Designing a minibinder for bacterial dTDP-4-dehydrorhamnose 3,5-epimerase

The target is dTDP-4-dehydrorhamnose 3,5-epimerase.

Target sequence: MNFVATPIPGAFLVETTAHVDARGSFSRSFCEAEFSSHGLAARFEQHSISSNREAGTVRGMHFSRPPAAETKLVRCISGAIHDVIVDLRRASPTYLQTFSVELSSTNQTALLIPVGCAHGFQTLVDDSAVLYLITPSFNPAVADGVRYDDSPWRIVWPLPVTSIAEKDLRWTDWSRRSPIDFAVGGAAQ

Starting binder: MKEEEKKQLKKLMEDVLEELKEKGVTKPTHKYLATGPNYIEYFVRFGDKVFTYRLEDGRLVLVDIR

Computed backbone of the complex, before any changes:
Amino acid sequence: MNFVATPIPGAFLVETTAHVDARGSFSRSFCEAEFSSHGLAARFEQHSISSNREAGTVRGMHFSRPPAAETKLVRCISGAIHDVIVDLRRASPTYLQTFSVELSSTNQTALLIPVGCAHGFQTLVDDSAVLYLITPSFNPAVADGVRYDDSPWRIVWPLPVTSIAEKDLRWTDWSRRSPIDFAVGGAAQ
Amino acid sequence: MKEEEKKQLKKLMEDVLEELKEKGVTKPTHKYLATGPNYIEYFVRFGDKVFTYRLEDGRLVLVDIR
Repeated sequence: MNFVATPIPGAFLVETTAHVDARGSFSRSFCEAEFSSHGLAARFEQHSISSNREAGTVRGMHFSRPPAAETKLVRCISGAIHDVIVDLRRASPTYLQTFSVELSSTNQTALLIPVGCAHGFQTLVDDSAVLYLITPSFNPAVADGVRYDDSPWRIVWPLPVTSIAEKDLRWTDWSRRSPIDFAVGGAAQ
Repeated sequence: MKEEEKKQLKKLMEDVLEELKEKGVTKPTHKYLATGPNYIEYFVRFGDKVFTYRLEDGRLVLVDIR
């Protein structure tokens, strides 16, 4: 598989190698040894599937606070999504930048999302399903979010929003929050 | 982002892809968008090359090929 650096430090596109024949294809979606050889997270305690009935569904933007901040590997296993991360790491050269990419069952690409990035998506077709691998395990005490349409992001959402949880509409404007110190790379603050 | 600004950006990205297609970039592997408070960059990956465009004065301008 190929690991492609994004403009956001620590975030990678993970591309599969498909072995194709008349029946279809076989692709390895995760390999501990390959992730370890790139210095990336190689264990994910929880694997979850998000099923989304309607195109235009938005989930996010979600992150977890230190000390139990999550790393995620996100793949679209049915349909297609517009996948987005926001860099909330105050010491990052890309602080408040976003990165957006289409993930689909056709391209089978995954996004590896480092600690300190908020994550969300919009479904592009009906009946889209998203596979999440996370480490450490989800801790609701540190679960947090930012609003998908907050002004600093300038995210281009490709469709009108058709479904979104009430909690995702109510996240506080980032300008009214104190920046969070994510303990990545030993940065003090 | 305002709806009109989004529509304009989408058209600019389409124009970039058409220009690249005319130059032999016919099947990009990935297209990415990076945005922030003061900038927008559009990335088109073809094989091992990444073409980077930056939004400047209402136009997407090629600023890097890696």

All structures and effects on binding described here are computed estimates, and none has been measured.

Q: What does K10→R do in the binder's first helix?

A: It is predicted to be about neutral. K10 hydrogen bonds to the backbone of target P158, whereas R10 only grazes target V156, W157 and P158. A salt bridge between binder E5 and target R154 also disappears, apparently at little cost. The starting design remains the baseline, the best design so far, on which each mutant is built.

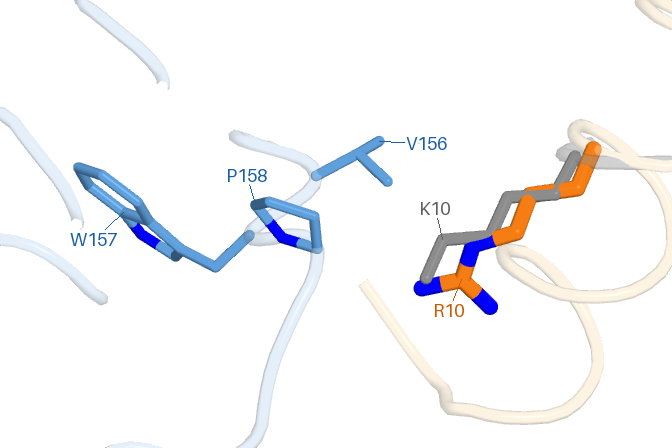
K10→R beside target V156, W157 and P158, with the old side chain in gray, the new one in orange and target residues in blue. Throughout, dashed lines are the polar contacts of just the one model drawn; the discussion ignores those that don't recur across predictions.

Q: How does the binder respond to N38→Y, in the loop between its first and second strands?

A: This mutant ranks lower. N38 makes only slight contact with target R154, and with tyrosine there the binder cannot be placed reliably on the target. So faint a contact explains little, though a bulky ring may suit this turn less well than asparagine, which tolerates unusual backbone angles.

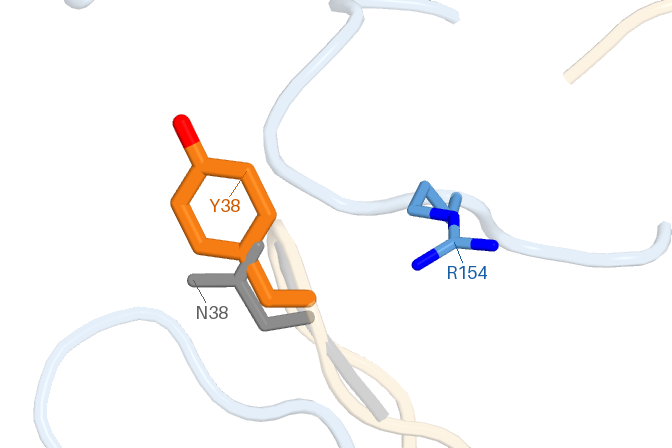
N38→Y and target R154.

Q: What happens with F43→L on the second strand?

A: The substitution is predicted to be strongly deleterious. Binder F43 rests against target P7, while the leucine mutant has no dependable binding geometry. Aromatic faces pair well with proline rings, so hydrophobicity alone may not be enough here.

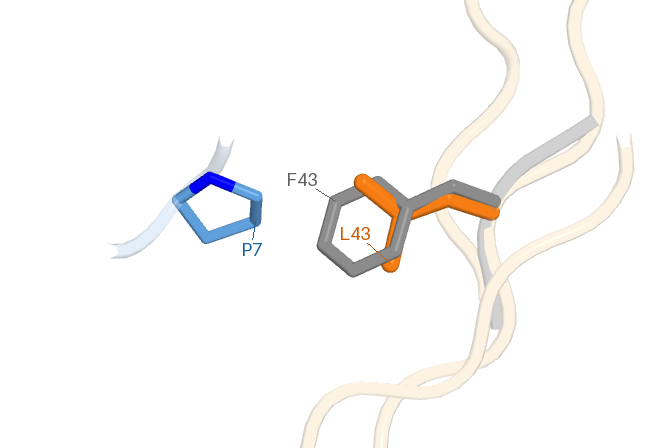
F43→L and target P7.

Q: What about E5→R, a charge reversal in the first helix?

A: It is predicted to destabilize the complex. The salt bridge from binder E5 to target R154 is no longer possible, and the binder's position becomes uncertain. Since K10→R lost that bridge harmlessly, the likelier problem is a positive charge placed near the target's arginine.

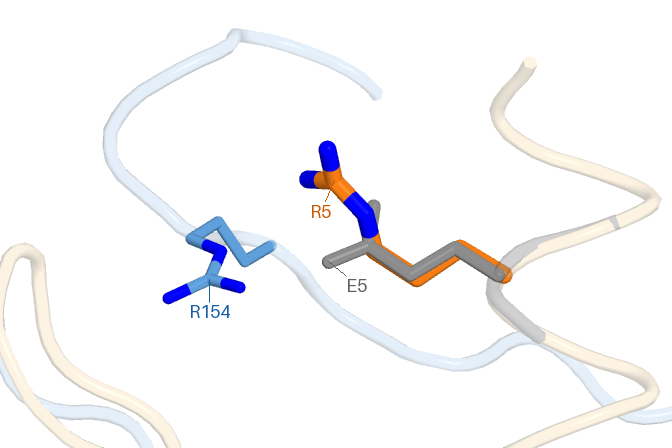
E5→R near target R154, with the mutant overlaid on the baseline's pose.

Q: And E56→K, a charge reversal on the third strand?

A: The ranking is essentially unchanged, and the baseline stays. Neither side chain makes lasting contact with the target, which probably explains the tolerance. Elsewhere, the E5 salt bridge drops out again and binder H30 stops packing against target E15.

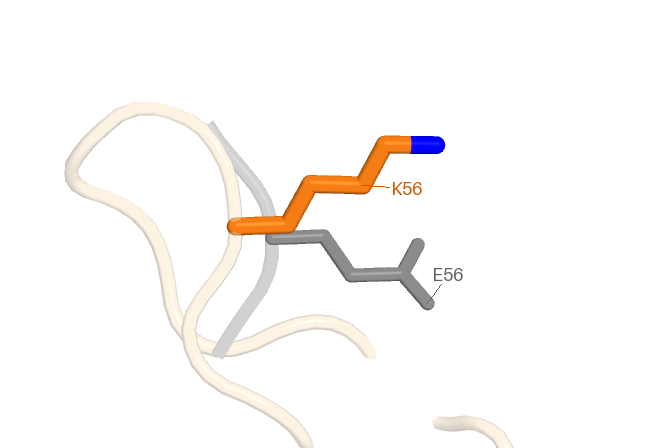
E56→K, with no target residue near enough to be drawn.

Q: How does F43→H fare?

A: It is inferior by the score, though less severely than leucine. The contact between binder F43 and target P7 gives way to an ill-defined complex. Histidine keeps a flat ring but is smaller and more polar, so this position seems to favor a ring that is also nonpolar.

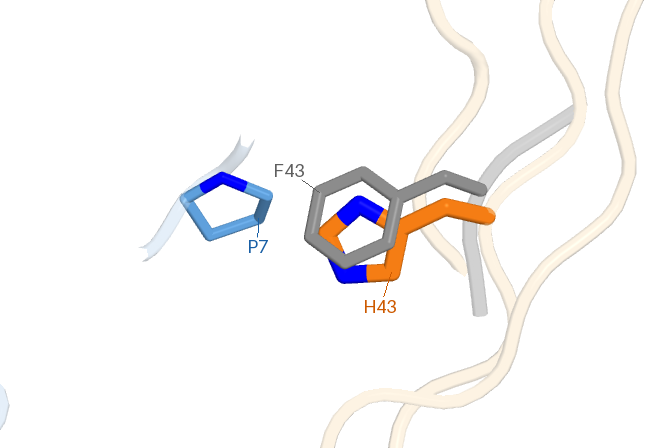
F43→H and target P7.

Q: What comes of L33→N/A34→Q on the first strand?

A: The double mutant ranks far lower. In the baseline, binder L33 pairs its backbone with target S100 and lays its side chain against target V156, while binder A34 just brushes target Q97 and T98. The mutant finds no reliable placement. Losing a hydrophobic contact is a plausible cause, but this comparison cannot separate the substitutions.

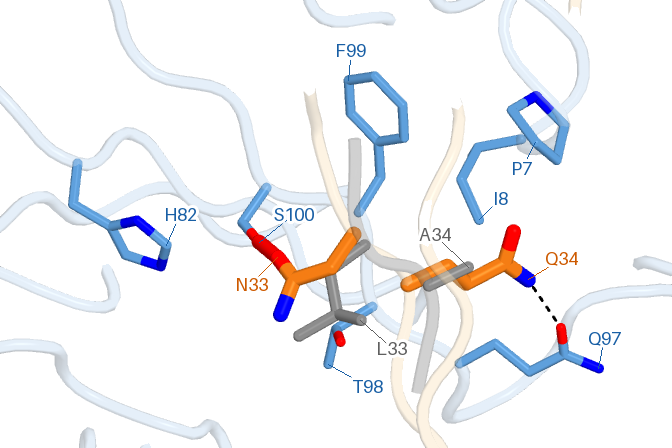
L33→N/A34→Q with target P7, I8, H82 and Q97 through S100.

Q: What does A34→Q do alone?

A: It is predicted to stabilize the complex, and it enters the baseline. Where alanine hardly reached the target, glutamine packs against target P7 and hydrogen bonds to target Q97, while binder Y39 gives up its own hydrogen bond to Q97. The longer side chain seems to fill available space and offer a suitable polar tip. This also points to L33→N as the liability in the previous mutant.

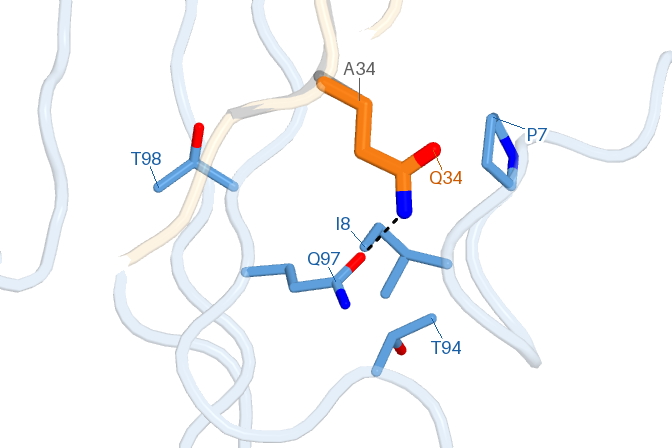
A34→Q with target P7, I8, T94, Q97 and T98.

Q: What is the effect of K6→N/L33→N, spanning the first helix and first strand?

A: A large destabilization is predicted. In the current baseline, binder K6 and L33 both lean on target V156, and K6 also hydrogen bonds to the backbone of target W157. With asparagine at both positions, the docking is unresolved. Short polar side chains probably cover a valine poorly, but L33→N is already suspect, so the share due to K6→N is unknown.

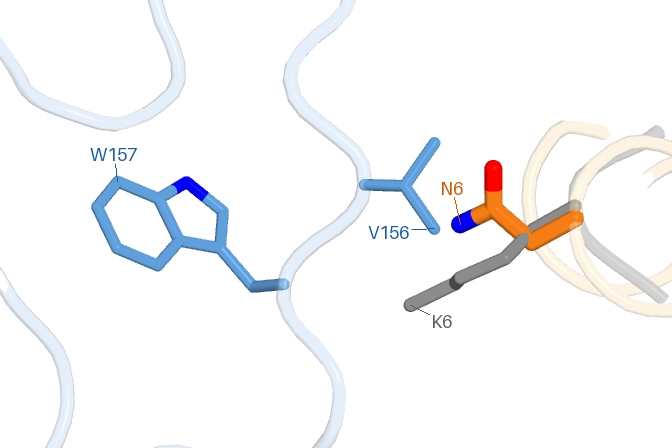
K6→N near target V156 and W157, with the mutant overlaid on the baseline's pose.

Q: How does K2→S/L33→W compare, with changes near the binder's N-terminus and on its first strand?

A: It is superior by the score, and both substitutions are carried forward. Position 2 has no persistent target contact before or after. Binder W33 keeps leucine's backbone pairing with target S100 and its packing on target V156. Meanwhile, binder K6 loses its packing on V156 and its bond to target W157, and binder H30 loses a hydrogen bond to target T109. The contacts thus show no obvious gain. The broad indole ring may bury more surface, but neither substitution is tested alone.

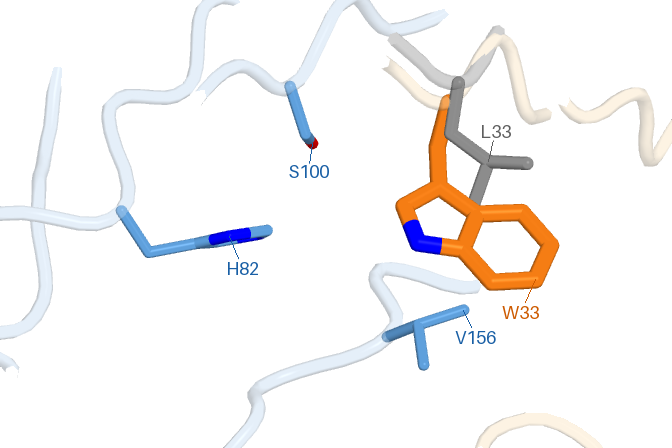
L33→W with target H82, S100 and V156.

Q: What follows from Y32→E on the first strand?

A: The mutant falls far below the baseline. Binder Y32 lies across target P7, F99 and V101, and with glutamate no convincing complex emerges. This patch is nonpolar, so the substitution probably both removes a well-fitting ring and brings in a charge with no partner.

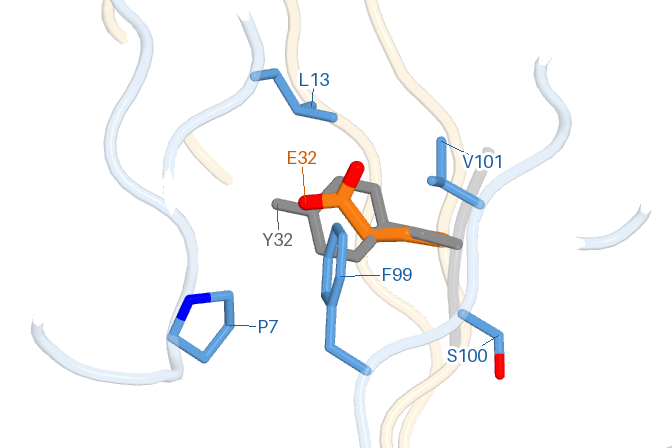
Y32→E with target P7, L13, F99, S100 and V101.

Q: What about W33→N, next door?

A: This is predicted to be highly deleterious. Binder W33 pairs with target S100 and covers target V156, whereas the asparagine mutant's position is indeterminate. This time N33 is the only change. Asparagine could in principle make the same backbone bonds, so its small polar side chain and weak preference for strands are the likely causes. That fits leucine and tryptophan both being accepted.

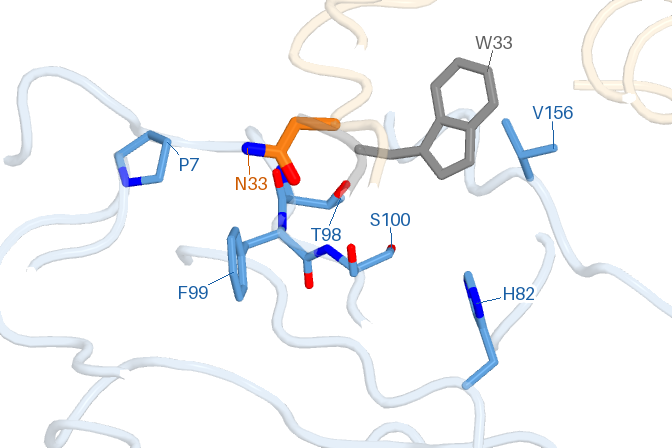
W33→N overlaid on the baseline's pose, with target P7, H82, T98, F99, S100 and V156.

Q: What does K6→R do in the first helix?

A: The predicted effect is roughly neutral, so it is not kept. Binder K6 now only skims target I155, V156 and W157. R6 packs against target W157, L159 and P160 and hydrogen bonds to the backbone of target P158, and binder Y39 regains its bond to target Q97. However, binder K10 loses its bond to P158, and binder P37 loses a backbone bond to target R154. Gains and losses may simply cancel.

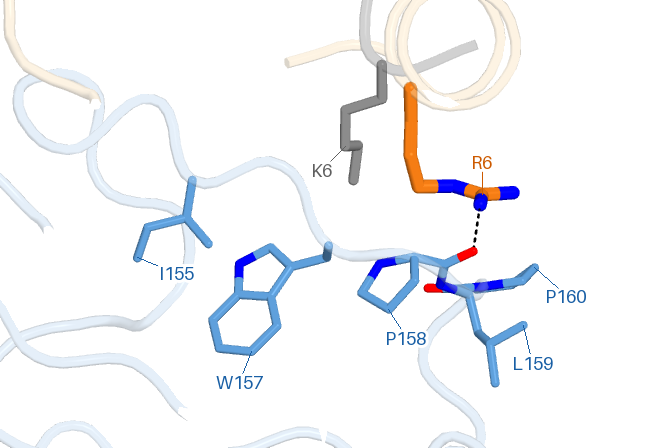
K6→R with target I155, W157, P158, L159 and P160.

Q: What does K10→R do on the present baseline?

A: Here it is predicted to be beneficial, and it is retained. Binder K10 packs on target P158 and hydrogen bonds to its backbone. R10 keeps the packing and bonds to the backbone of target W157 instead. Arginine's long, hydrogen-rich tip suits exposed backbone carbonyls. The same substitution was neutral in the starting design, so the intervening changes may have positioned the helix to use it.

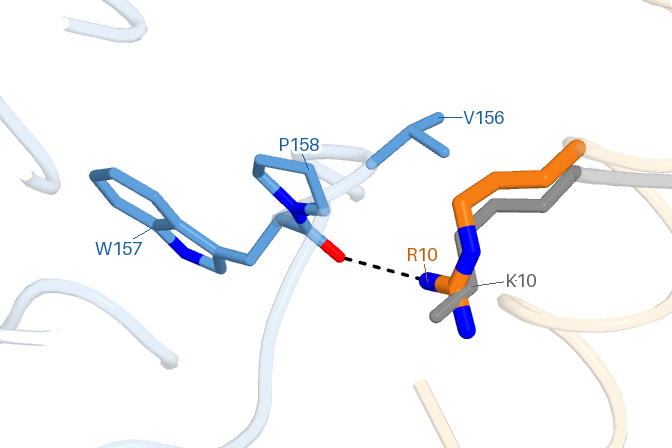
K10→R with target V156, W157 and P158.

Q: How does L9→R/F43→W turn out, in the first helix and second strand?

A: It is far inferior by the score. In the baseline, binder L9 packs against target V156 and binder F43 has only marginal contact with target P7. The mutant cannot be docked with any certainty. Arginine would put a charge against a nonpolar spot near target R154, and tryptophan may be too large for position 43. Either or both could be responsible.

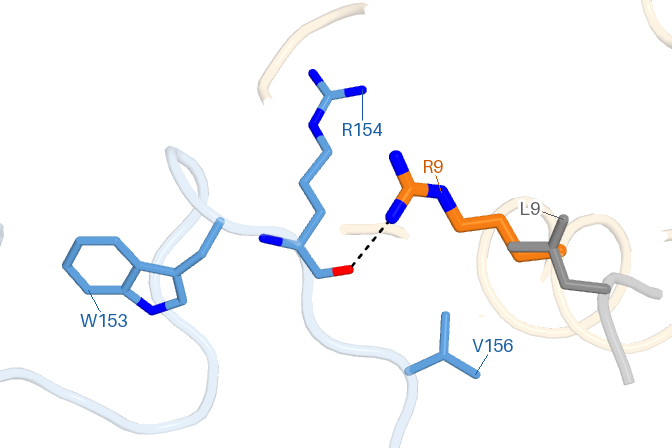
L9→R with target W153, R154 and V156.

The best design overall is the starting binder with K2→S/K10→R/L33→W/A34→Q. It ranks far higher than the start, and its interface is predicted with confidence.

Final binder: MSEEEKKQLRKLMEDVLEELKEKGVTKPTHKYWQTGPNYIEYFVRFGDKVFTYRLEDGRLVLVDIR

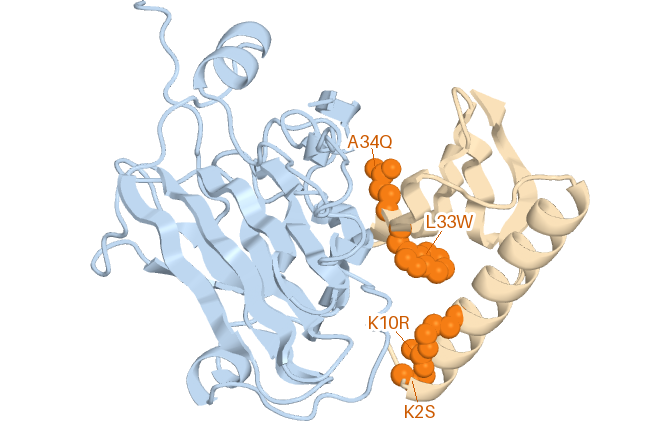
The whole final complex, with the target in pale blue, the binder in pale orange and side chains that differ from the start as orange spheres.

Q: What does this target want from a binder?

A: The predictions favor a strand that pairs with the target's own, through the backbones of binder 33 with target S100 and binder 35 with target T98. Along it, they favor an aromatic ring at 32 over target P7, F99 and V101, a large hydrophobic side chain at 33 against target V156, and glutamine at 34 reaching target P7 and Q97. Binder T35, never varied, also hydrogen bonds to target T98 and to the backbones of target W153 and R154.

From the helix, the preferred design places leucine at 9 against target V156 and arginine at 10 against the backbone of target W157, although arginine's advantage depends on context. Phenylalanine is the best residue tried at 43, even though its target contact fades, so it may also support the binder's fold.

The predictions disfavor glutamate at 32, asparagine at 33, tyrosine at 38, leucine or histidine at 43, and arginine at 5 near target R154. Covering the target's nonpolar patches while preserving the strand pairing appears to matter more than adding contacts at the rim.